A binder at this site on the probable cyclase OtaY from Aspergillus niger had to cover hydrophobic side chains on a helix and its neighboring loop while accommodating the acidic and basic residues around them. The binder here was a nanobody (VHH), numbered sequentially rather than by an antibody scheme. All structures and binding effects were computed, not measured, and may be mistaken.

Target sequence: MDLKSRAETFLTTIVNRRETASIEHYLHPDAQFKHNDLPSMSTAELLAFWPQVLDESPDFRVQILATIAEGLRVWVYSRVEGRLGKGVMDDVHMLEFDGNGLLIRSRGIQREVVEEMEK

Starting nanobody: QVQLVETGGGLVQPGGSLRLSCTASGFTFSYSYEHWVRQAPGKGLEWLSGIIEAENIAFYADSVKGRFTISRDNAKNTLYLQMNSLQPDDTAVYFCAKRVFVSDDGYEEYWGQGTQVTVSS

Folding the sequences together gives this model.
Amino acid sequence: MDLKSRAETFLTTIVNRRETASIEHYLHPDAQFKHNDLPSMSTAELLAFWPQVLDESPDFRVQILATIAEGLRVWVYSRVEGRLGKGVMDDVHMLEFDGNGLLIRSRGIQREVVEEMEK
Amino acid sequence: QVQLVETGGGLVQPGGSLRLSCTASGFTFSYSYEHWVRQAPGKGLEWLSGIIEAENIAFYADSVKGRFTISRDNAKNTLYLQMNSLQPDDTAVYFCAKRVFVSDDGYEEYWGQGTQVTVSS
Repeated sequence: MDLKSRAETFLTTIVNRRETASIEHYLHPDAQFKHNDLPSMSTAELLAFWPQVLDESPDFRVQILATIAEGLRVWVYSRVEGRLGKGVMDDVHMLEFDGNGLLIRSRGIQREVVEEMEK
Repeated sequence: QVQLVETGGGLVQPGGSLRLSCTASGFTFSYSYEHWVRQAPGKGLEWLSGIIEAENIAFYADSVKGRFTISRDNAKNTLYLQMNSLQPDDTAVYFCAKRVFVSDDGYEEYWGQGTQVTVSS
């Protein structure tokens, strides 16, 4: 099972293709999803959360920069832009899959990219 | 002495509306996720709606989208659930919950006592 490609496809399907109905094919029903300092979300909460984010942010895009995988864990480093009310961000999604390729845990860390201003 | 207190439940006819309130007190934590959950007789918990103020986003389960609205009044530290077009299968005990970040891999979750909503002719 190529979890590296599966992780990249998961992120690009949600954001770039905006195919939120397909998200649940990736998710274990008991999965936990944590982002920055926010408390974790369940699968049901995440399935409601992403469509709302995309509806509010029509230009939201992700660019995969690097992916490393070891065992059932995949870390995806990406750059994201177009989120309403936010600048360009660097993002790391640390994903853990079960033996069947379903996402059981994720933790995301984002920070805004500070651009140097020209004088 | 962290406390969540729900009010606003009651008996309502089909098609009616209710607004539930959840007033929080005693919290010193900064990052949180607030949500509403219900439990119908003989069934498990059903998540309904959540709000993340830090992200300025509210979101809903499909079963209530378009009929229920979650909101906050920050001055009153109160979470609301406006419920419209209520039907008999909306009959349940409704809980508010506040999920508060604890550093590392955990969170603490606080629940109100629940308020009964009964939709019946």

At the start, the nanobody's CDR2 residues I57 and F59 lay against the target helix around F49, and its E55 paired with target R83 and K86. Binder Y33, W47 and R99 surrounded target E45. Each variant was compared with the parent sequence, meaning the best design up to that point.

When S30D+F101A was introduced, the predicted complex was tighter. Binder position 30, in CDR1, made no lasting contact as either serine or aspartate. In CDR3, F101 had rested on target K34, whereas alanine touched target P39. These contacts did not explain the gain, and neither substitution could be credited alone. Both entered the parent sequence.

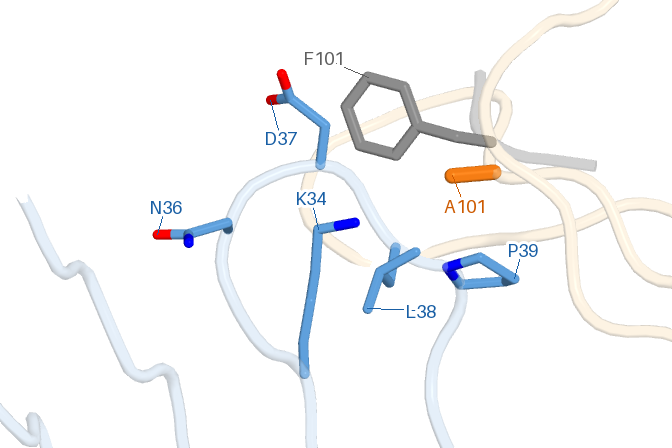
F101A beside target K34 and P39, with the old side chain in gray, the new one in orange and target residues in blue. Dashes in these pictures mark polar contacts in a single prediction; a bond that most other predictions lack is treated as absent in the text.

Taken on its own, I57V appeared to disfavor binding in the model. Isoleucine had covered target F49, Q52 and V53, while valine, one carbon shorter, lost Q52. Binder F59 picked up that residue and binder E55 gained a hydrogen bond to target H35, but these apparently did not compensate in this background.

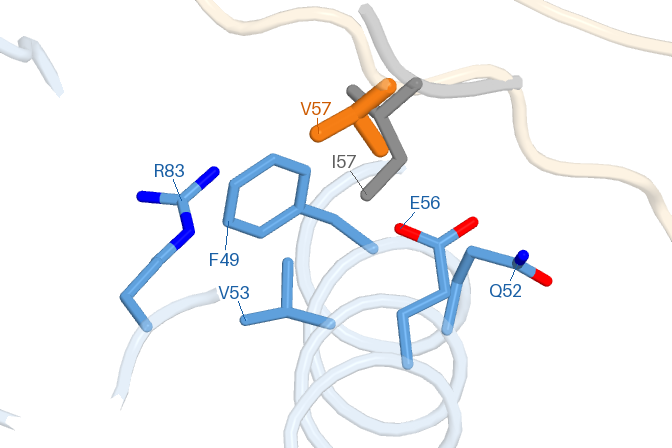
I57V near target F49, Q52 and V53.

The Y31K+I57W variant showed poorer predicted binding. In CDR1, lysine formed a salt bridge with target D37 but gave up tyrosine's contact with L38. Tryptophan kept target F49 and traded Q52 and V53 for R83, which lost its salt bridge to binder E55. The large ring may have disturbed CDR2, although its effect was not separated from the lysine's.

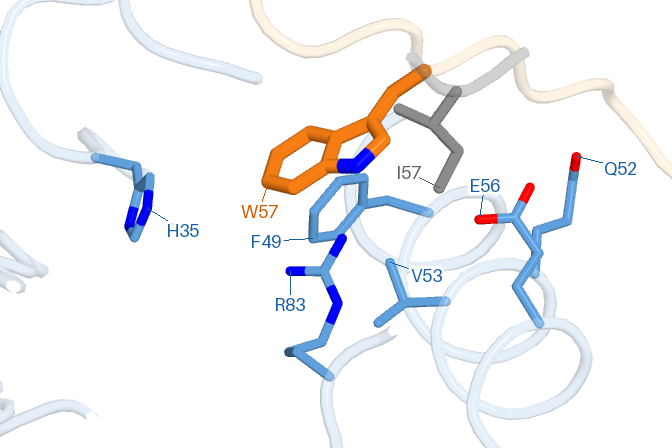
I57W among target F49, Q52, V53 and R83.

Against this target, I57V+A58S was predicted to be unfavorable. Valine again lost target Q52, which the adjacent CDR2 position 58 only grazed as either alanine or serine. Binder Y31 also left target L38, and binder F59 left target M41. The added hydroxyl seemed to offer nothing in return for the lost packing.

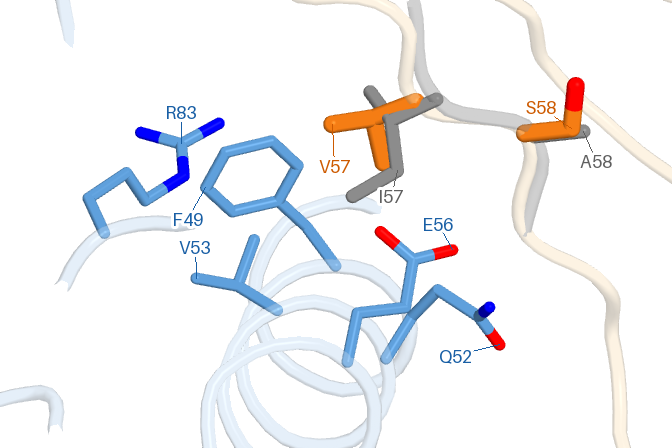
I57V+A58S beside target F49, Q52 and V53.

With A58W+F59V, the modelled complex was weaker. F59 had spanned target M41, E45, A48 and F49, but valine reached only F49 and Q52, and W58 merely brushed target Q52 and L84. Binder Y33 and W47 both lost hold of target E45. Bulk at position 58 was probably no replacement for a ring lying across the helix.

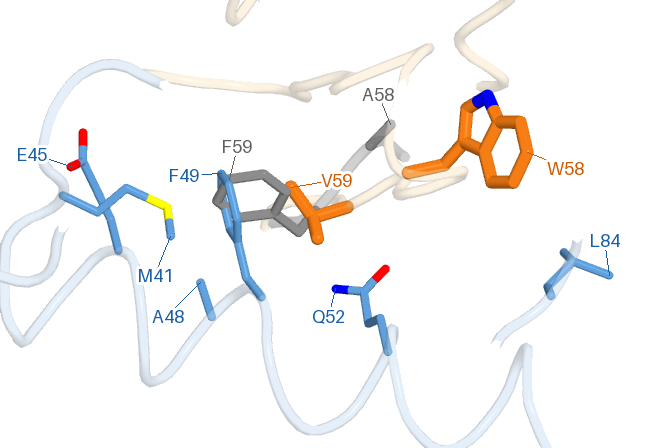
A58W+F59V with target M41, E45, F49, Q52 and L84.

By itself, Y31R appeared binding-neutral in the prediction. Arginine made a salt bridge with target D37 and lost tyrosine's packing against target L38, while binder D105 gained a salt bridge to target R105. Surface ion pairs often barely repay the cost of shedding water, which could account for the even trade. The parent sequence kept Y31.

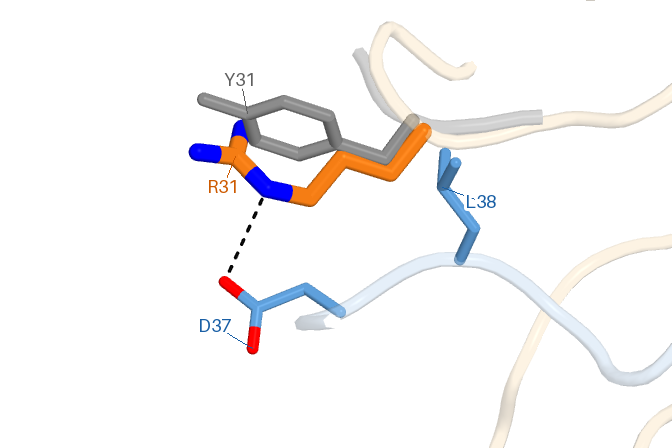
Y31R next to target D37 and L38.

The F59M variant showed far poorer predicted binding. Methionine retained target A48 and F49 but not M41 or E45, and the binder's framework residue W47 also came away from target E45. As a single substitution, this was good evidence that hydrophobicity alone was insufficient here. A flexible chain presumably could not reproduce the broad, flat face of phenylalanine.

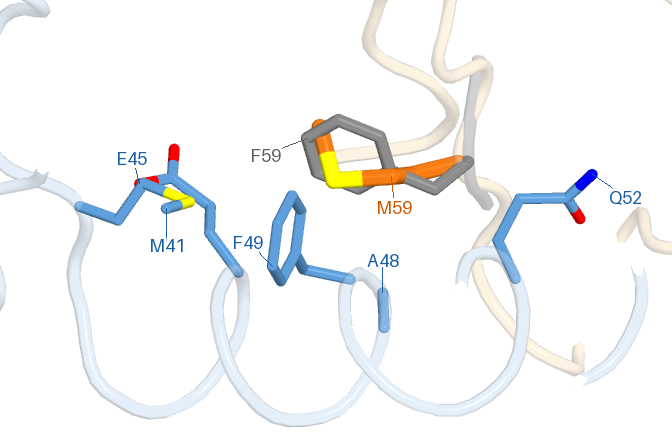
F59M against target M41, E45, A48 and F49.

For F59W+Y107N, the computed effect was unfavorable. In CDR3, asparagine kept tyrosine's contact with target P39 and added hydrogen bonds to target S40. Tryptophan, however, exchanged target E45 and A48 for Q52, binder W47 lost those same two partners, and binder Y33 lost its hydrogen bond to E45. The larger ring likely cost more than any new hydrogen bonds returned. Neither substitution was kept.

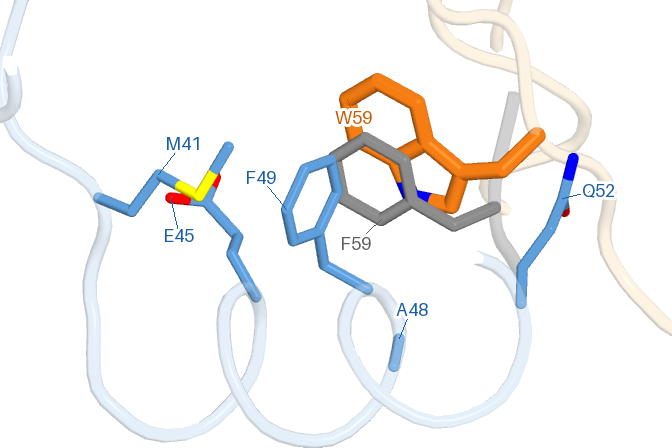
F59W near target M41, E45, A48, F49 and Q52.

When A101F+Y107D was introduced, the predicted complex was tighter. Both old side chains had touched only target P39. The restored F101 now lay along target K34, D37, L38 and P39. Binder D107 kept P39, formed a salt bridge with target K34, and hydrogen bonded to both the backbone and side chain of target S40. The backbone of binder S103 also bonded to K34. Ring and carboxylate plausibly secured this loop together, though their shares were unresolved. Both joined the parent sequence.

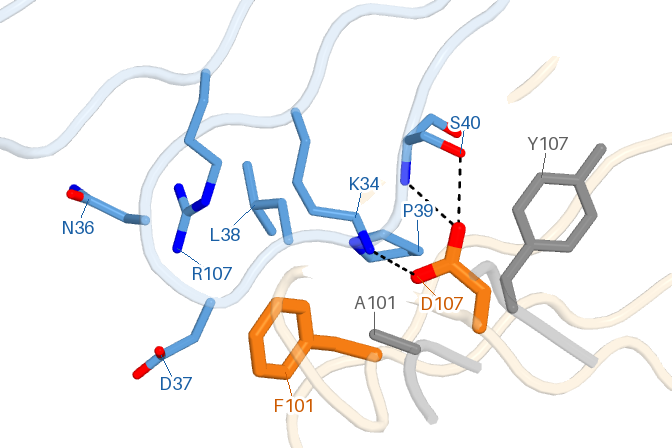
A101F+Y107D along target K34, D37, L38, P39 and S40.

Taken alone in this new background, I57V appeared neutral for predicted binding. This time valine held target F49, Q52 and V53, just as isoleucine did. That fitted the idea that its earlier penalty came from losing Q52, and suggested that tolerance for a shorter side chain depended on the rest of the interface. I57 stayed.

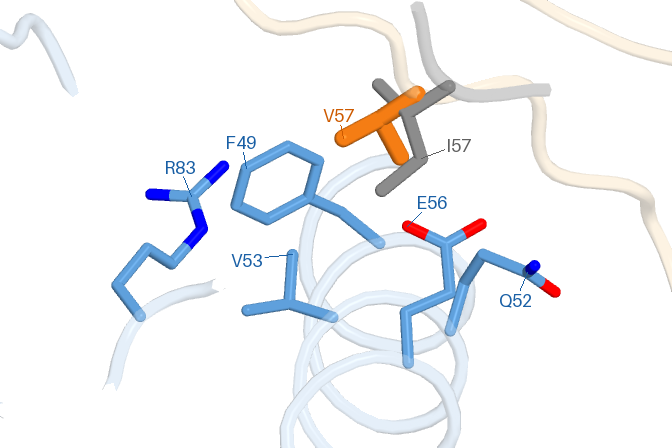
I57V facing target F49, Q52 and V53.

The I57M+R99K variant showed slightly poorer computed binding. Methionine touched the same helix residues as isoleucine. In CDR3, lysine preserved arginine's packing on target P39, its hydrogen bond to the S40 backbone and its salt bridge with E45. The contacts therefore left the small decline unexplained.

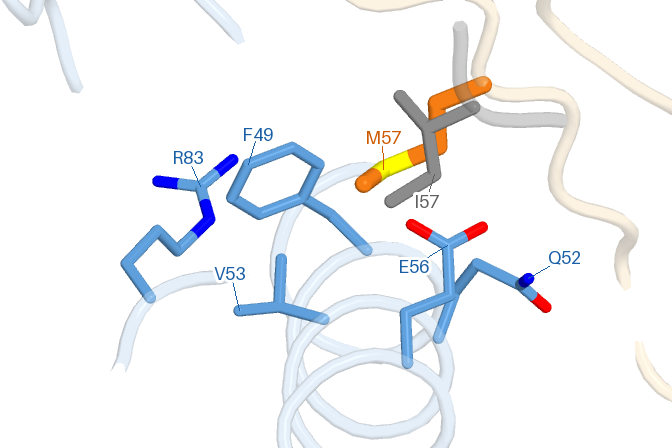
I57M beside target F49, Q52 and V53.

Y31N was predicted to be slightly favorable. In the current parent sequence, tyrosine only skimmed target D37 and P39, whereas asparagine settled against D37. A compact, neutral side chain may have fitted this acidic edge a little more easily. N31 was carried forward.

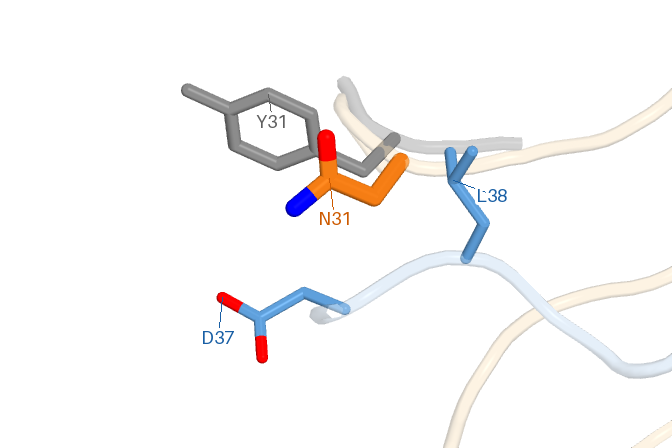
Y31N near target D37 and L38.

With I52F+F101N, the modelled complex was about as tight as before. In CDR2, phenylalanine added target P39 to isoleucine's contacts with L38, M41 and F49. N101 gave up the ring's packing on target K34 and L38, but hydrogen bonded to K34 and the D37 backbone. Binder S103 and D104 lost their respective links to target K34 and R107. Gains and losses may have cancelled, and the pair was not adopted.

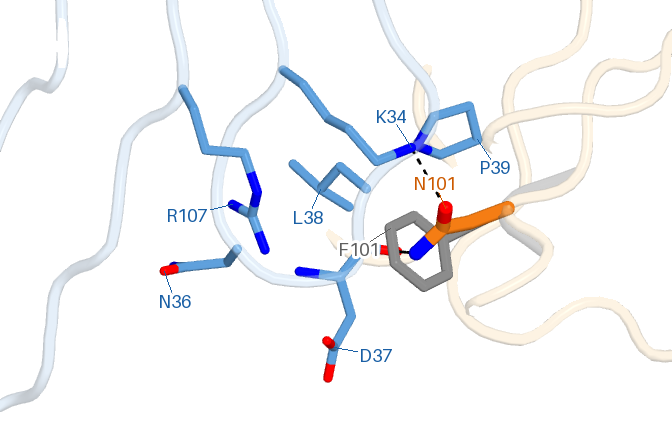
F101N alongside target K34, D37, L38 and P39.

Taken together, H35R+F101V appeared to disfavor binding strongly in the model. Binder H35, in CDR1, had scarcely reached target E45, and arginine made a salt bridge to it. Valine kept only target P39 of the ring's partners, and the links from binder S103 to target K34 and binder D104 to target R107 disappeared. Uncovering the loop was one possible cause, and putting another positive charge by a glutamate already paired with binder R99 was another.

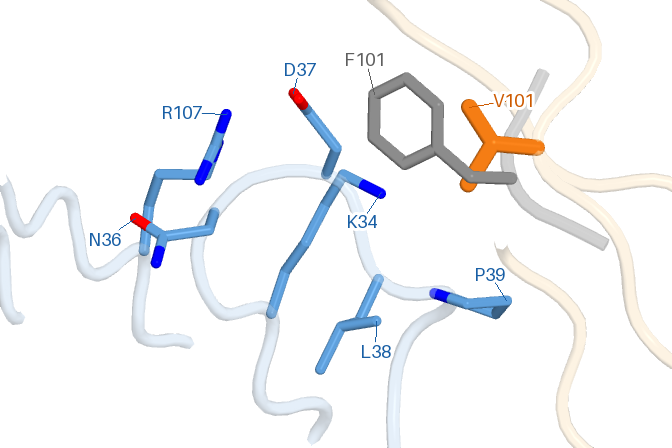
F101V near target K34, D37, L38 and P39.

The F101A+E109D variant showed poorer predicted binding. CDR3 position 109 had no stable target contact with either acid. Alanine, like valine, touched only target P39, and the same binder S103 and D104 links were lost. The missing ring was the likelier cause, but F101A had earlier been part of an improvement. Its cost may have depended on context, since the ring then covered only target K34.

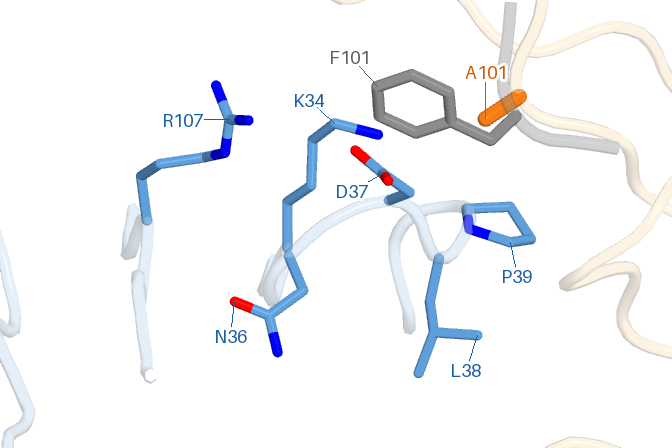
F101A with target K34, D37, L38 and P39.

N31E+A58S had essentially no predicted effect. Glutamate replaced asparagine's packing with a negative charge close to target D37, while position 58 remained on the fringe of target Q52. Solvent may have screened the repulsion, or new packing between binder D104 and target R107 may have offset it. The parent sequence was unchanged.

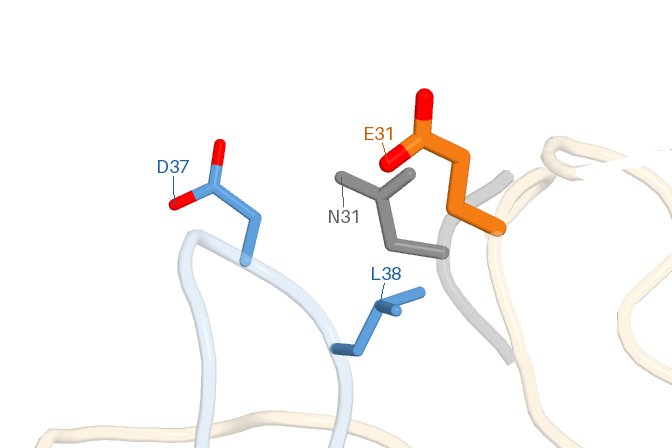
N31E beside target D37 and L38.

When I57W+D105W was introduced, the predicted complex was far weaker. W57 kept target F49 and V53, lost Q52 and hydrogen bonded to target E56. In CDR3, D105 had lightly touched target K34, and tryptophan found no consistent partner. Binder E55 lost its salt bridges to both target R83 and K86. The R83 bridge broke in both variants containing I57W, which suggested that bulk there displaced E55, although neither isolated the substitution.

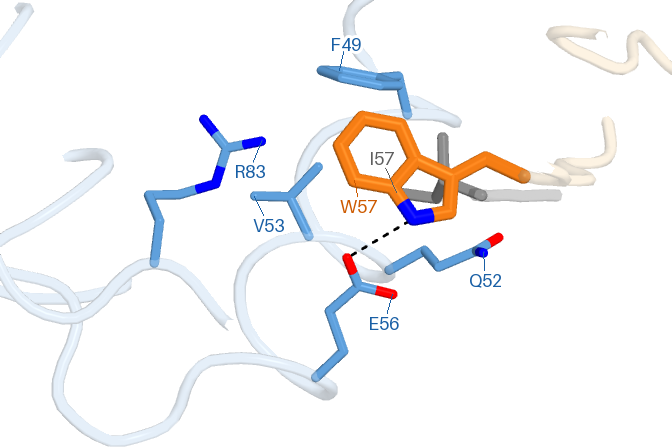
I57W with target F49, V53, E56 and R83.

The best design overall was the parent sequence reached with Y31N, which differed from the start by S30D+Y31N+Y107D. Its predicted binding was far better than that of the starting nanobody, with moderate confidence in the modelled interface.

Final nanobody: QVQLVETGGGLVQPGGSLRLSCTASGFTFDNSYEHWVRQAPGKGLEWLSGIIEAENIAFYADSVKGRFTISRDNAKNTLYLQMNSLQPDDTAVYFCAKRVFVSDDGDEEYWGQGTQVTVSS

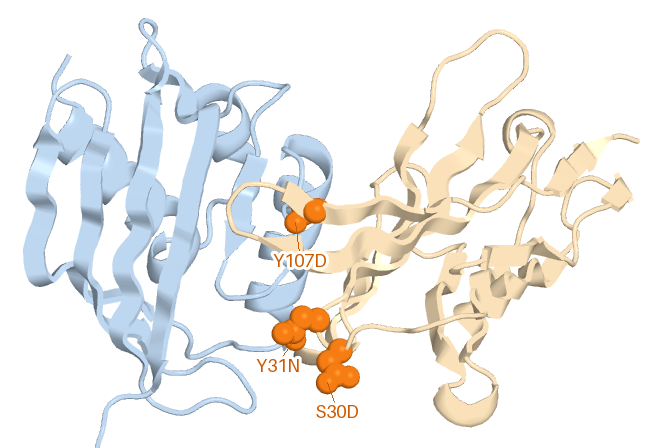
The whole final complex, with the target in pale blue, the binder in pale orange and the side chains changed by S30D+Y31N+Y107D as orange spheres.

On the target helix, the predictions favored a closely sized hydrophobic surface: phenylalanine at binder position 59 and a medium aliphatic residue at 57, with isoleucine the most dependable. Along the target stretch from K34 to S40, they favored binder F101 together with D107, combining a ring for packing with a carboxylate for the lysine and serine. Around these, the best design retained binder Y33, W47 and R99 at target E45, and binder E55 at target R83 and K86. Binder position 31 was fairly permissive, with a slight preference for asparagine.

The predictions argued against replacing binder F59 and, less directly, against tryptophan at 57 or a small nonpolar residue at 101 once D107 was present. They also gave little reason to add a salt bridge or hydrogen bond when existing packing had to be given up for it.